Side-chain swaps in a minibinder against bacterial bleomycin resistance protein

The starting design was a 67-residue minibinder that lay with its second and third helices against the target, a bacterial bleomycin resistance protein. Every structure and every verdict on binding given here came from computation, not from experiment.

Target sequence: MTETFTAVPILRIFDEATALAFYRDFLGFVIDWRHQTGDQGPVYLQISRNGMRLHLTGHHGDCTPGSTVFVAATGLAAYHADLTAKDYPFNRPGLEPAPWGGMVMEVTDPFANRLRFWEEETQK

Starting binder sequence: GYKEDFEKEFKEYIDKYDDKDLYKLERKGFEIVKKYVKSYEGGLNYKQQLELMAILIELVEEYEANN

In silico complex, binder last:
Amino acid sequence: MTETFTAVPILRIFDEATALAFYRDFLGFVIDWRHQTGDQGPVYLQISRNGMRLHLTGHHGDCTPGSTVFVAATGLAAYHADLTAKDYPFNRPGLEPAPWGGMVMEVTDPFANRLRFWEEETQK
Amino acid sequence: GYKEDFEKEFKEYIDKYDDKDLYKLERKGFEIVKKYVKSYEGGLNYKQQLELMAILIELVEEYEANN
Repeated sequence: MTETFTAVPILRIFDEATALAFYRDFLGFVIDWRHQTGDQGPVYLQISRNGMRLHLTGHHGDCTPGSTVFVAATGLAAYHADLTAKDYPFNRPGLEPAPWGGMVMEVTDPFANRLRFWEEETQK
Repeated sequence: GYKEDFEKEFKEYIDKYDDKDLYKLERKGFEIVKKYVKSYEGGLNYKQQLELMAILIELVEEYEANN
């Protein structure tokens, strides 16, 4: 069997409730599983949406805060419309043409992590 | 303004902090960020919240480097 690798980005969070308001309630991710060190320690979560998986970590040493994840997407206009229809208190993302083609929507979470969604140009 | 006041408040907490648990320090820092966002002179917007996050991260990195 040839090796198969699947990358899962790990993003640093500083508060679980704040992270879930952004990722679950705003962006529409689901929580796949959750682990917490003891009763009061840092959490570590896997979240997912439509084939994209991320880990969210409260552990100080797992990664540098403020990371960016590039996300190749389809249906981005509809997703942007869904997000725009929500009355979420965080920065509302724009949907803009990319200089290299296609459309880009970048969202910034409450901890300065960014998801940069890009949909390839399909019209001729 | 709010950046100077936050930095001063969190530095004062850090100066008294005598633990090796960086998770607890970061939780306290973010607790202060949320307080400022909610209540500092009528509240802060999202851009201002992210500016405070950058300061929080920098101060914890400085603490880790010195302890």

On binder helix 2, Glu26 formed a salt bridge with target Arg12, hydrogen-bonded to target His60, and rested against that histidine and target Phe14. Binder Phe30 sat among target Phe14, Asp15, Thr18 and Phe111. Binder Leu22 touched target His60, binder Lys34 paired with target Asp15, and binder Tyr23 and Arg27 hydrogen-bonded to the target backbone at Gly41 and Gln40, respectively.

On helix 3, binder Tyr46, Gln49 and Leu50 gathered around target Pro110. Binder Met53, Leu56 and Ile57 covered a nonpolar surface formed by target Phe14, Pro65 and Phe111, and binder Glu64 hydrogen-bonded to target His60. All swaps were made in the binder, and each trial was compared with the parent sequence, the best design up to that point.

1. Leu56Phe ranked better and became the parent sequence. Both side chains lay against target Phe14, so the gain probably came from a better fit to the same partner, with one aromatic ring meeting another. Binder Leu50 lost its contact with target Pro110, which did not cancel the benefit.

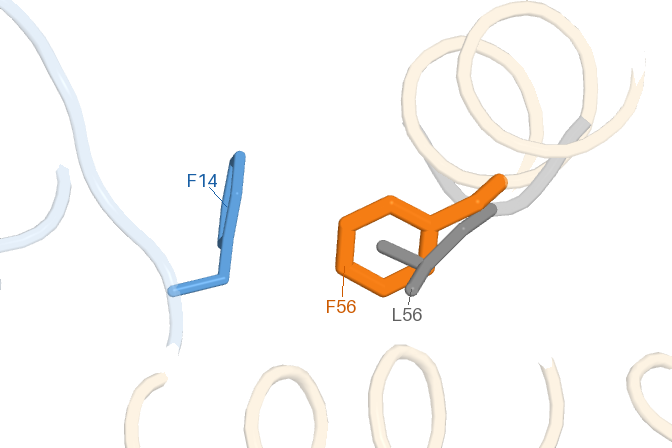
Leu56Phe beside target Phe14, with the old side chain in gray, the new one in orange and target residues in blue. In every panel, a dashed line is a polar contact in that particular model; only those that persist from model to model count as bonds in the text.

2. Glu26Gln, Gln49Arg, Phe56Ile and Glu64Gln together left the ranking about level and were not kept. In a shifted pose, binder Gln26 replaced the salt bridge with hydrogen bonds to target Arg12 and the backbone of target Ile13. Binder Arg49 bonded to the target backbone at Asp109 instead of Pro110, binder Ile56 stayed on target Phe14, and binder Gln64 only grazed target His60. Gains and losses may have offset each other.

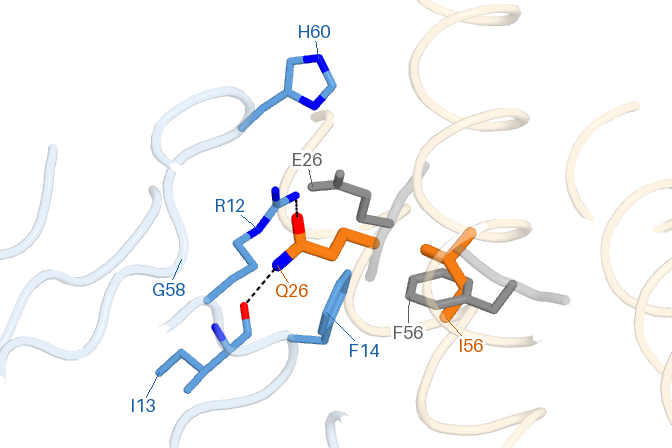
Glu26Gln and Phe56Ile with target Arg12, Ile13, Phe14, Gly58 and His60.

3. With Phe56Glu, the modelled interface deteriorated sharply. The glutamate scarcely reached target Phe14, the pose moved, and the losses included the salt bridge from binder Lys34 to target Asp15. A carboxylate is costly to remove from water and was probably a poor partner for this nonpolar patch.

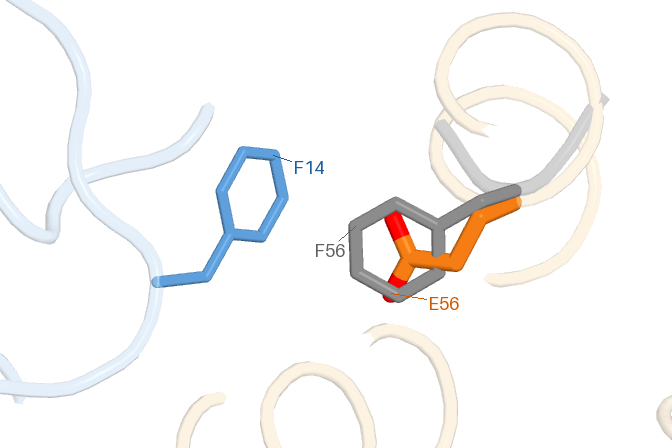
Phe56Glu near target Phe14, with the old binder laid onto the new pose.

4. Phe56Trp was predicted to bind much more weakly. Tryptophan still lay against target Phe14, and no other contact changed, so the contacts did not explain the drop. The larger indole may have fitted poorly where a single ring was comfortable.

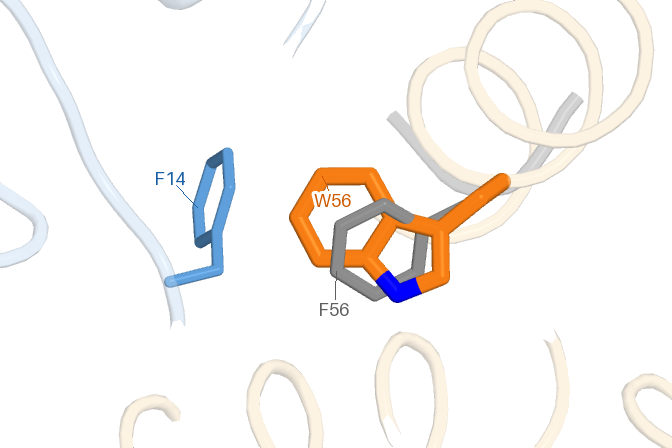
Phe56Trp next to target Phe14.

5. Glu64Gln made no appreciable difference, and the parent sequence stood. The amide gave up the hydrogen bond to target His60, and binder Glu26 also lost its packing against that residue. The bond from binder position 64 therefore seemed to contribute little.

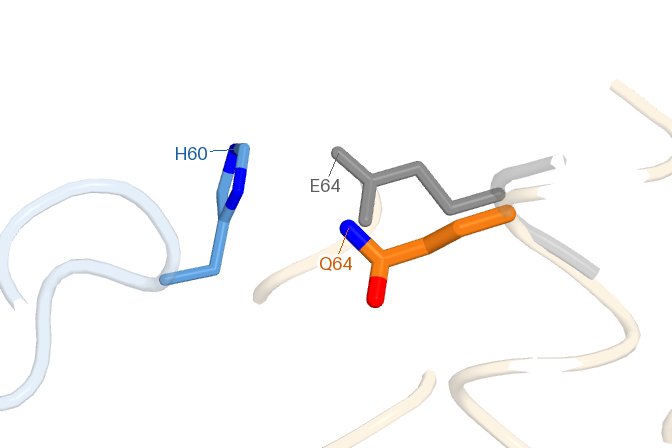
Glu64Gln beside target His60.

6. Leu22Arg ranked about the same as the parent sequence and was not retained. Arginine stayed against target His60 but brought a positive charge close to target Arg12, while binder Glu26 and Glu64 lost their hydrogen bonds to the histidine. These changes looked unfavorable, and the contacts left the even result unexplained.

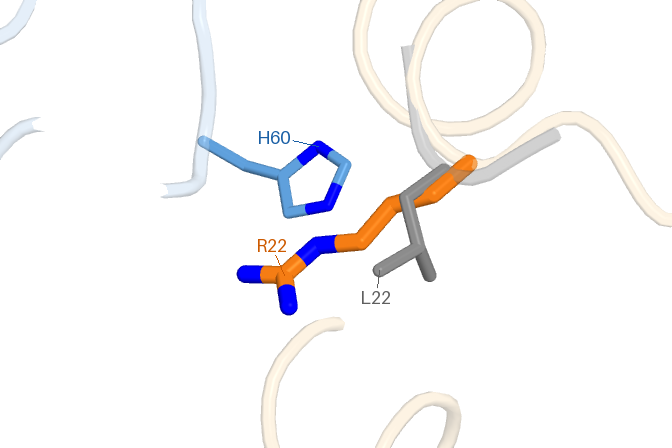
Leu22Arg alongside target His60.

7. Phe30Trp was expected neither to help nor to hurt, so phenylalanine stayed. The indole touched the same target residues: Phe14, Asp15, Thr18 and Phe111. Target Asp15 switched its salt bridge from binder Lys34 to binder Arg27, and binder Leu50 regained target Pro110. This site apparently accommodated a larger ring more readily than binder position 56 did.

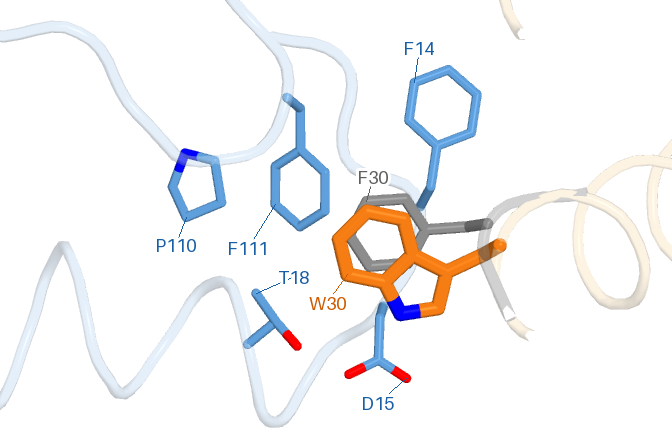
Phe30Trp among target Phe14, Asp15, Thr18, Pro110 and Phe111.

8. The combination of Glu26Asp, Phe30Tyr, Gln49Val and Met53Leu ranked far worse. The shorter binder Asp26 kept the salt bridge to target Arg12 but no longer reached target His60. Binder Val49, lacking a polar side chain, lost the hydrogen bond to the backbone of target Pro110. In the shifted pose, binder Tyr30 bonded to that backbone and binder Leu53 added contact with target Pro65, without making up the deficit. No single swap could be blamed.

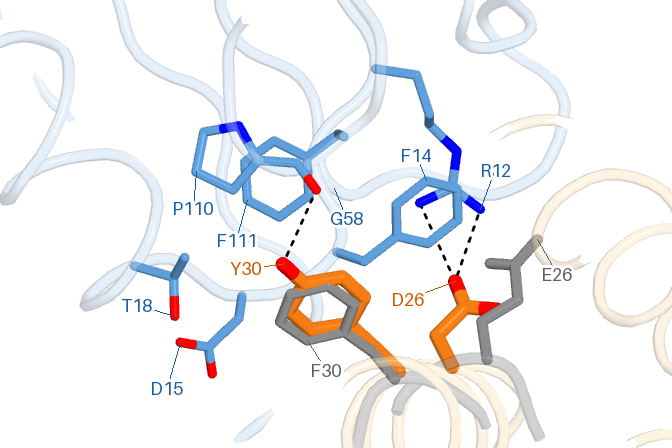
Phe30Tyr and Glu26Asp with target Arg12, Phe14, Asp15, Thr18, Pro110 and Phe111.

9. With Glu26Gln, Phe30His, Leu50Ile and Glu64Ala, the modelled interaction got much weaker. Binder Gln26 held target Arg12 by a hydrogen bond alone and let go of target His60, while binder His30 lost target Thr18. Binder Ile50 reached target Pro110, but binder Tyr46 and Gln49 lost contacts there. Binder Ala64 merely touched target His60, although binder Glu61 now bonded to both that residue and target Arg12. Losing the charge at position 26 and placing a more polar ring at position 30 may both have contributed.

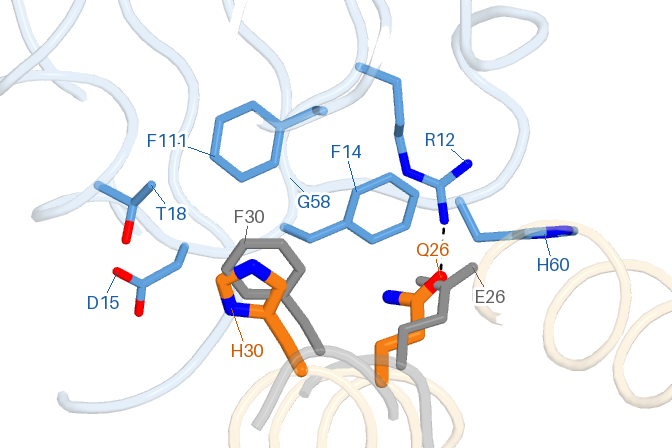
Phe30His and Glu26Gln with target Arg12, Phe14, Asp15, Thr18, His60 and Phe111.

10. Glu26Gln on its own ranked worse. The salt bridge to target Arg12 became a hydrogen bond, the contacts with target His60 disappeared, and binder Tyr23 lost its bond to the backbone of target Gly41. Because glutamine is nearly the same size as glutamate, the result pointed to the value of the negative charge. It also suggested that the accompanying swaps in trial 2 had compensated for this one.

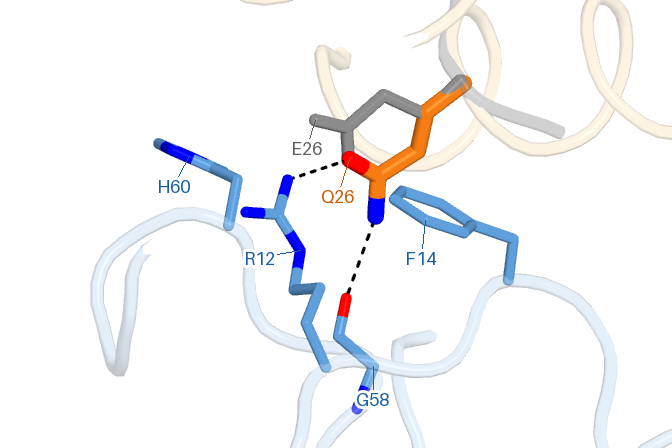
Glu26Gln with target Arg12, Phe14, Gly58 and His60.

11. Leu22Met improved the modelled interface and was carried forward. Methionine rested on target His60 as leucine had, and the only other change was the loss of the hydrogen bond from binder Tyr23 to target Gly41. The contacts thus offered no clear reason, although a flexible, sulfur-containing chain may have settled more closely against the imidazole ring.

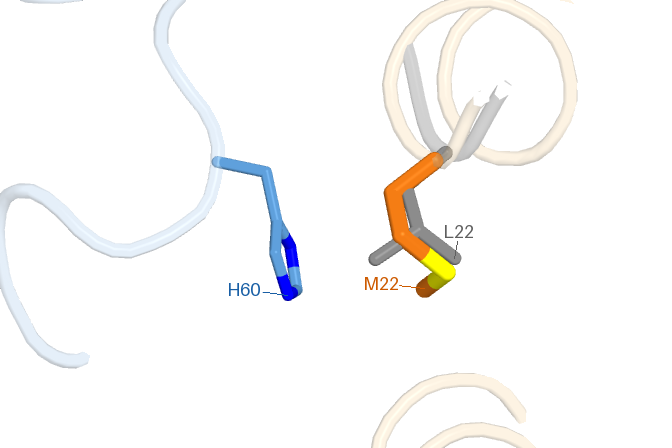
Leu22Met next to target His60.

12. The design carrying Asp18Glu, Arg27Lys, Glu41Lys and Gln49His was predicted to bind more tightly and became the parent sequence. Binder His49 preserved the hydrogen bond to the backbone of target Pro110 and added packing against that proline. Binder loop positions 18 and 41 had no lasting contact with the target, and position 27 only brushed target Gln40 before and after. Elsewhere, binder Tyr23 recovered its bond to target Gly41, while binder Tyr46 and Leu50 lost packing against target Thr108 and Ala112, respectively. The histidine was a plausible contributor, but it was not tested alone.

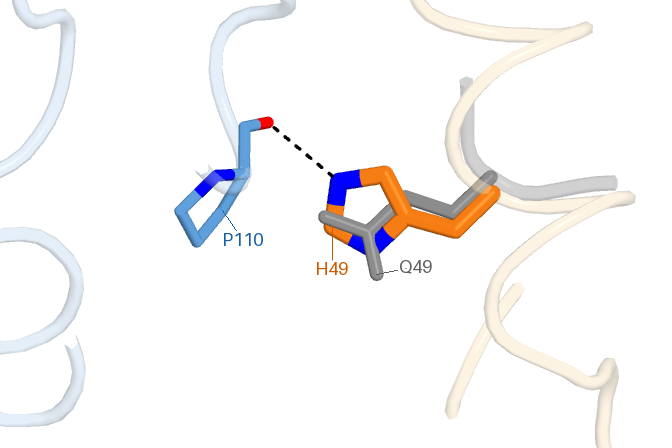
Gln49His beside target Pro110.

13. Lys34Arg left the modelled interaction essentially unchanged, and lysine was retained. Arginine formed the same salt bridge with target Asp15, so the two positive side chains appeared interchangeable here.

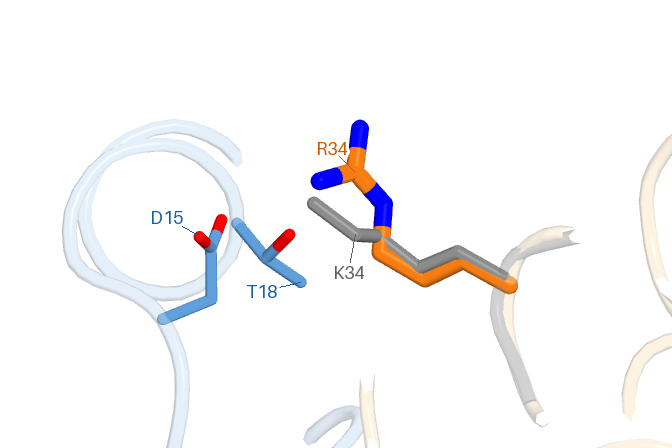
Lys34Arg near target Asp15 and Thr18.

14. Met22His, Lys27Tyr, Phe30Val and Tyr46Asn were together expected to hurt greatly. Binder Val30 no longer reached target Thr18 or Phe111. Binder Asn46 contacted only target Pro89, whereas the tyrosine had lain against target Phe90, Asn91 and Pro110 and bonded to the target backbone at Thr108 and Asp109. Binder His22 gained a hydrogen bond to target His60 as binder Glu26 lost its own, and binder Tyr27 found no stable partner. Removal of the two large rings was a likely cause, though neither swap was isolated.

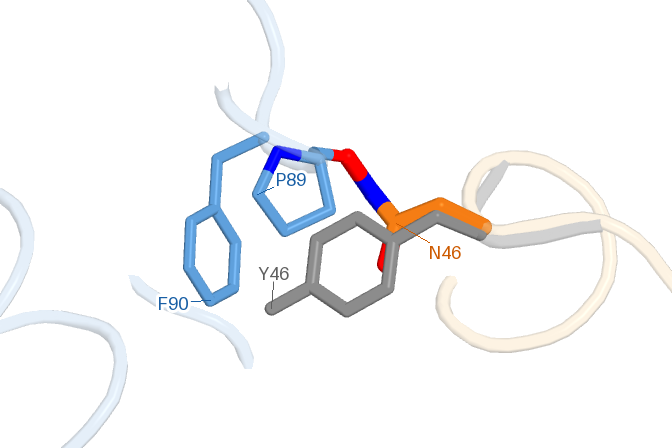
Tyr46Asn near target Pro89 and Phe90, with the old binder laid onto the new pose.

15. Lys34Ala ranked on a par with the parent sequence, which stayed in place. Alanine abolished the salt bridge to target Asp15 and offered nothing in exchange. That ion pair was apparently dispensable, as often happens when water competes for both charges.

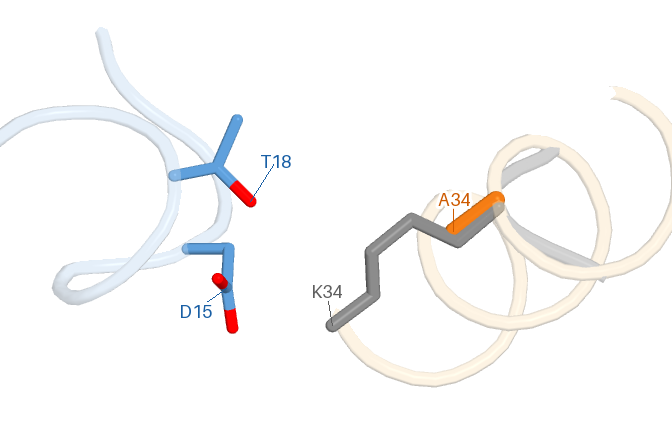
Lys34Ala with target Asp15 and Thr18.

16. Glu26Gln, now made in the parent sequence from trial 12, was predicted to bind more weakly. Glutamine again stayed against target Phe14, reduced the salt bridge with target Arg12 to a hydrogen bond, and lost target His60. This time binder Tyr23 kept its bond, which strengthened the inference that the penalty arose at position 26 itself.

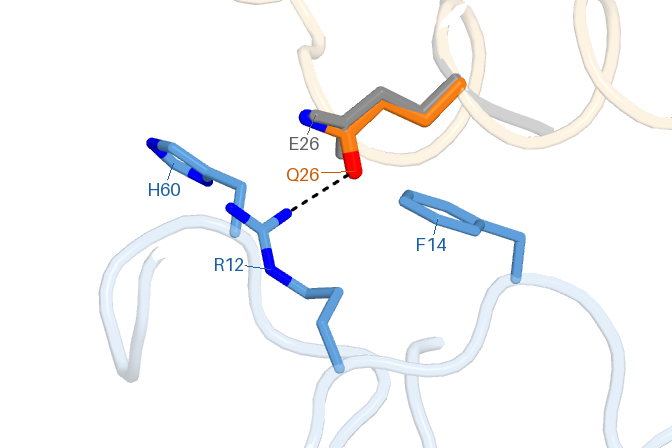
Glu26Gln among target Arg12, Phe14 and His60.

17. Glu26Leu, Phe56Ile, Ile57Pro and Glu64Lys together ranked far worse. The binder could not be placed reliably, so its new contacts were unknown. The swaps removed the acidic groups facing target Arg12 and His60 and a ring that had met target Phe14. Proline, replacing the isoleucine that had touched target Pro65, may also have distorted helix 3.

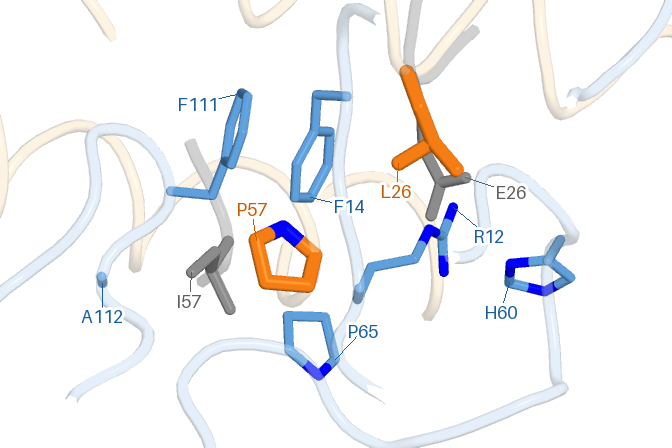
Glu26Leu and Ile57Pro with target Arg12, Phe14, His60, Pro65, Phe111 and Ala112.

18. After Met22Trp, Glu26Phe, His49Arg and Glu64Met, the modelled interface deteriorated severely. No trustworthy pose emerged, leaving only the old contacts as a guide. Bulky rings may have crowded the area around target Arg12 and His60 just as it lost its acidic partners. The effect of replacing the histidine that had lain against target Pro110 could not be separated out.

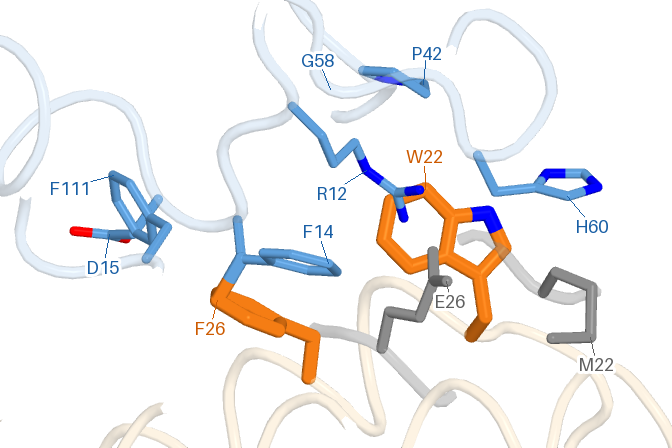
Glu26Phe and Met22Trp with target Arg12, Phe14, Asp15, Pro42, His60 and Phe111.

19. Lys47Asp had little effect on the ranking and was not adopted. Lysine had hardly met target Asn91, whereas aspartate hydrogen-bonded to it. A new polar contact at the rim may simply have replaced bonds to water.

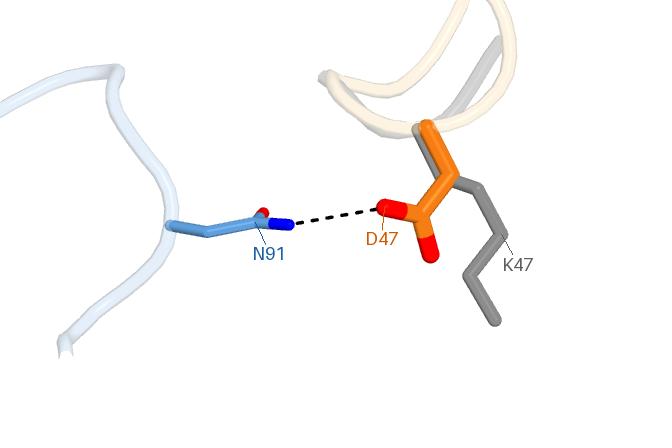
Lys47Asp beside target Asn91.

The best design overall came from trial 12 and carried Asp18Glu, Leu22Met, Arg27Lys, Glu41Lys, Gln49His and Leu56Phe. It ranked far better than the starting design, and its interface was predicted with confidence.

Final binder sequence: GYKEDFEKEFKEYIDKYEDKDMYKLEKKGFEIVKKYVKSYKGGLNYKQHLELMAIFIELVEEYEANN

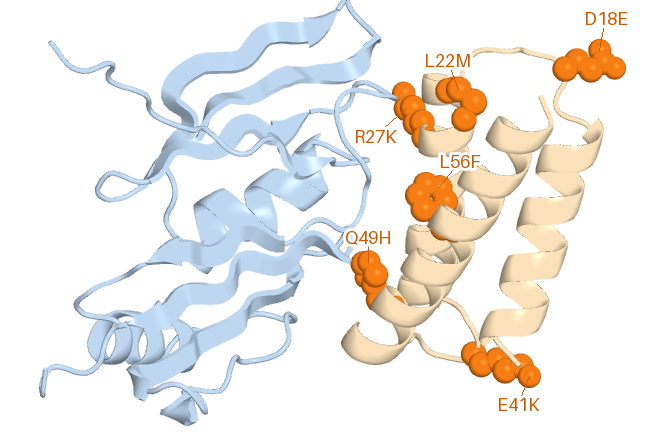
The whole final complex, with the target in pale blue, the binder in pale orange and the side chains that differ from the start as orange spheres.

Overall, the predictions favored a binder that surrounded target Phe14 with well-fitted nonpolar side chains and supplied a negative charge beside target Arg12 and His60. The clearest preferences, each supported by single swaps, were for binder Glu26 at that charged site, Phe56 against target Phe14 and Met22 against target His60. Binder position 30 accepted either phenylalanine or tryptophan. Evidence from combined swaps was less direct, but was consistent with keeping binder Tyr46 and His49, whose rings combined packing with backbone hydrogen bonds around target Pro110, along with nonpolar Leu50, Met53 and Ile57. Binder positions 34, 47 and 64 were indifferent to the single swaps tried.

The predictions disfavored neutralizing binder Glu26 and placing an acid or an oversized ring at position 56. They also went against the combinations that stripped the rings from positions 30 and 46, put proline in helix 3, or set bulky aromatics at positions 22 and 26.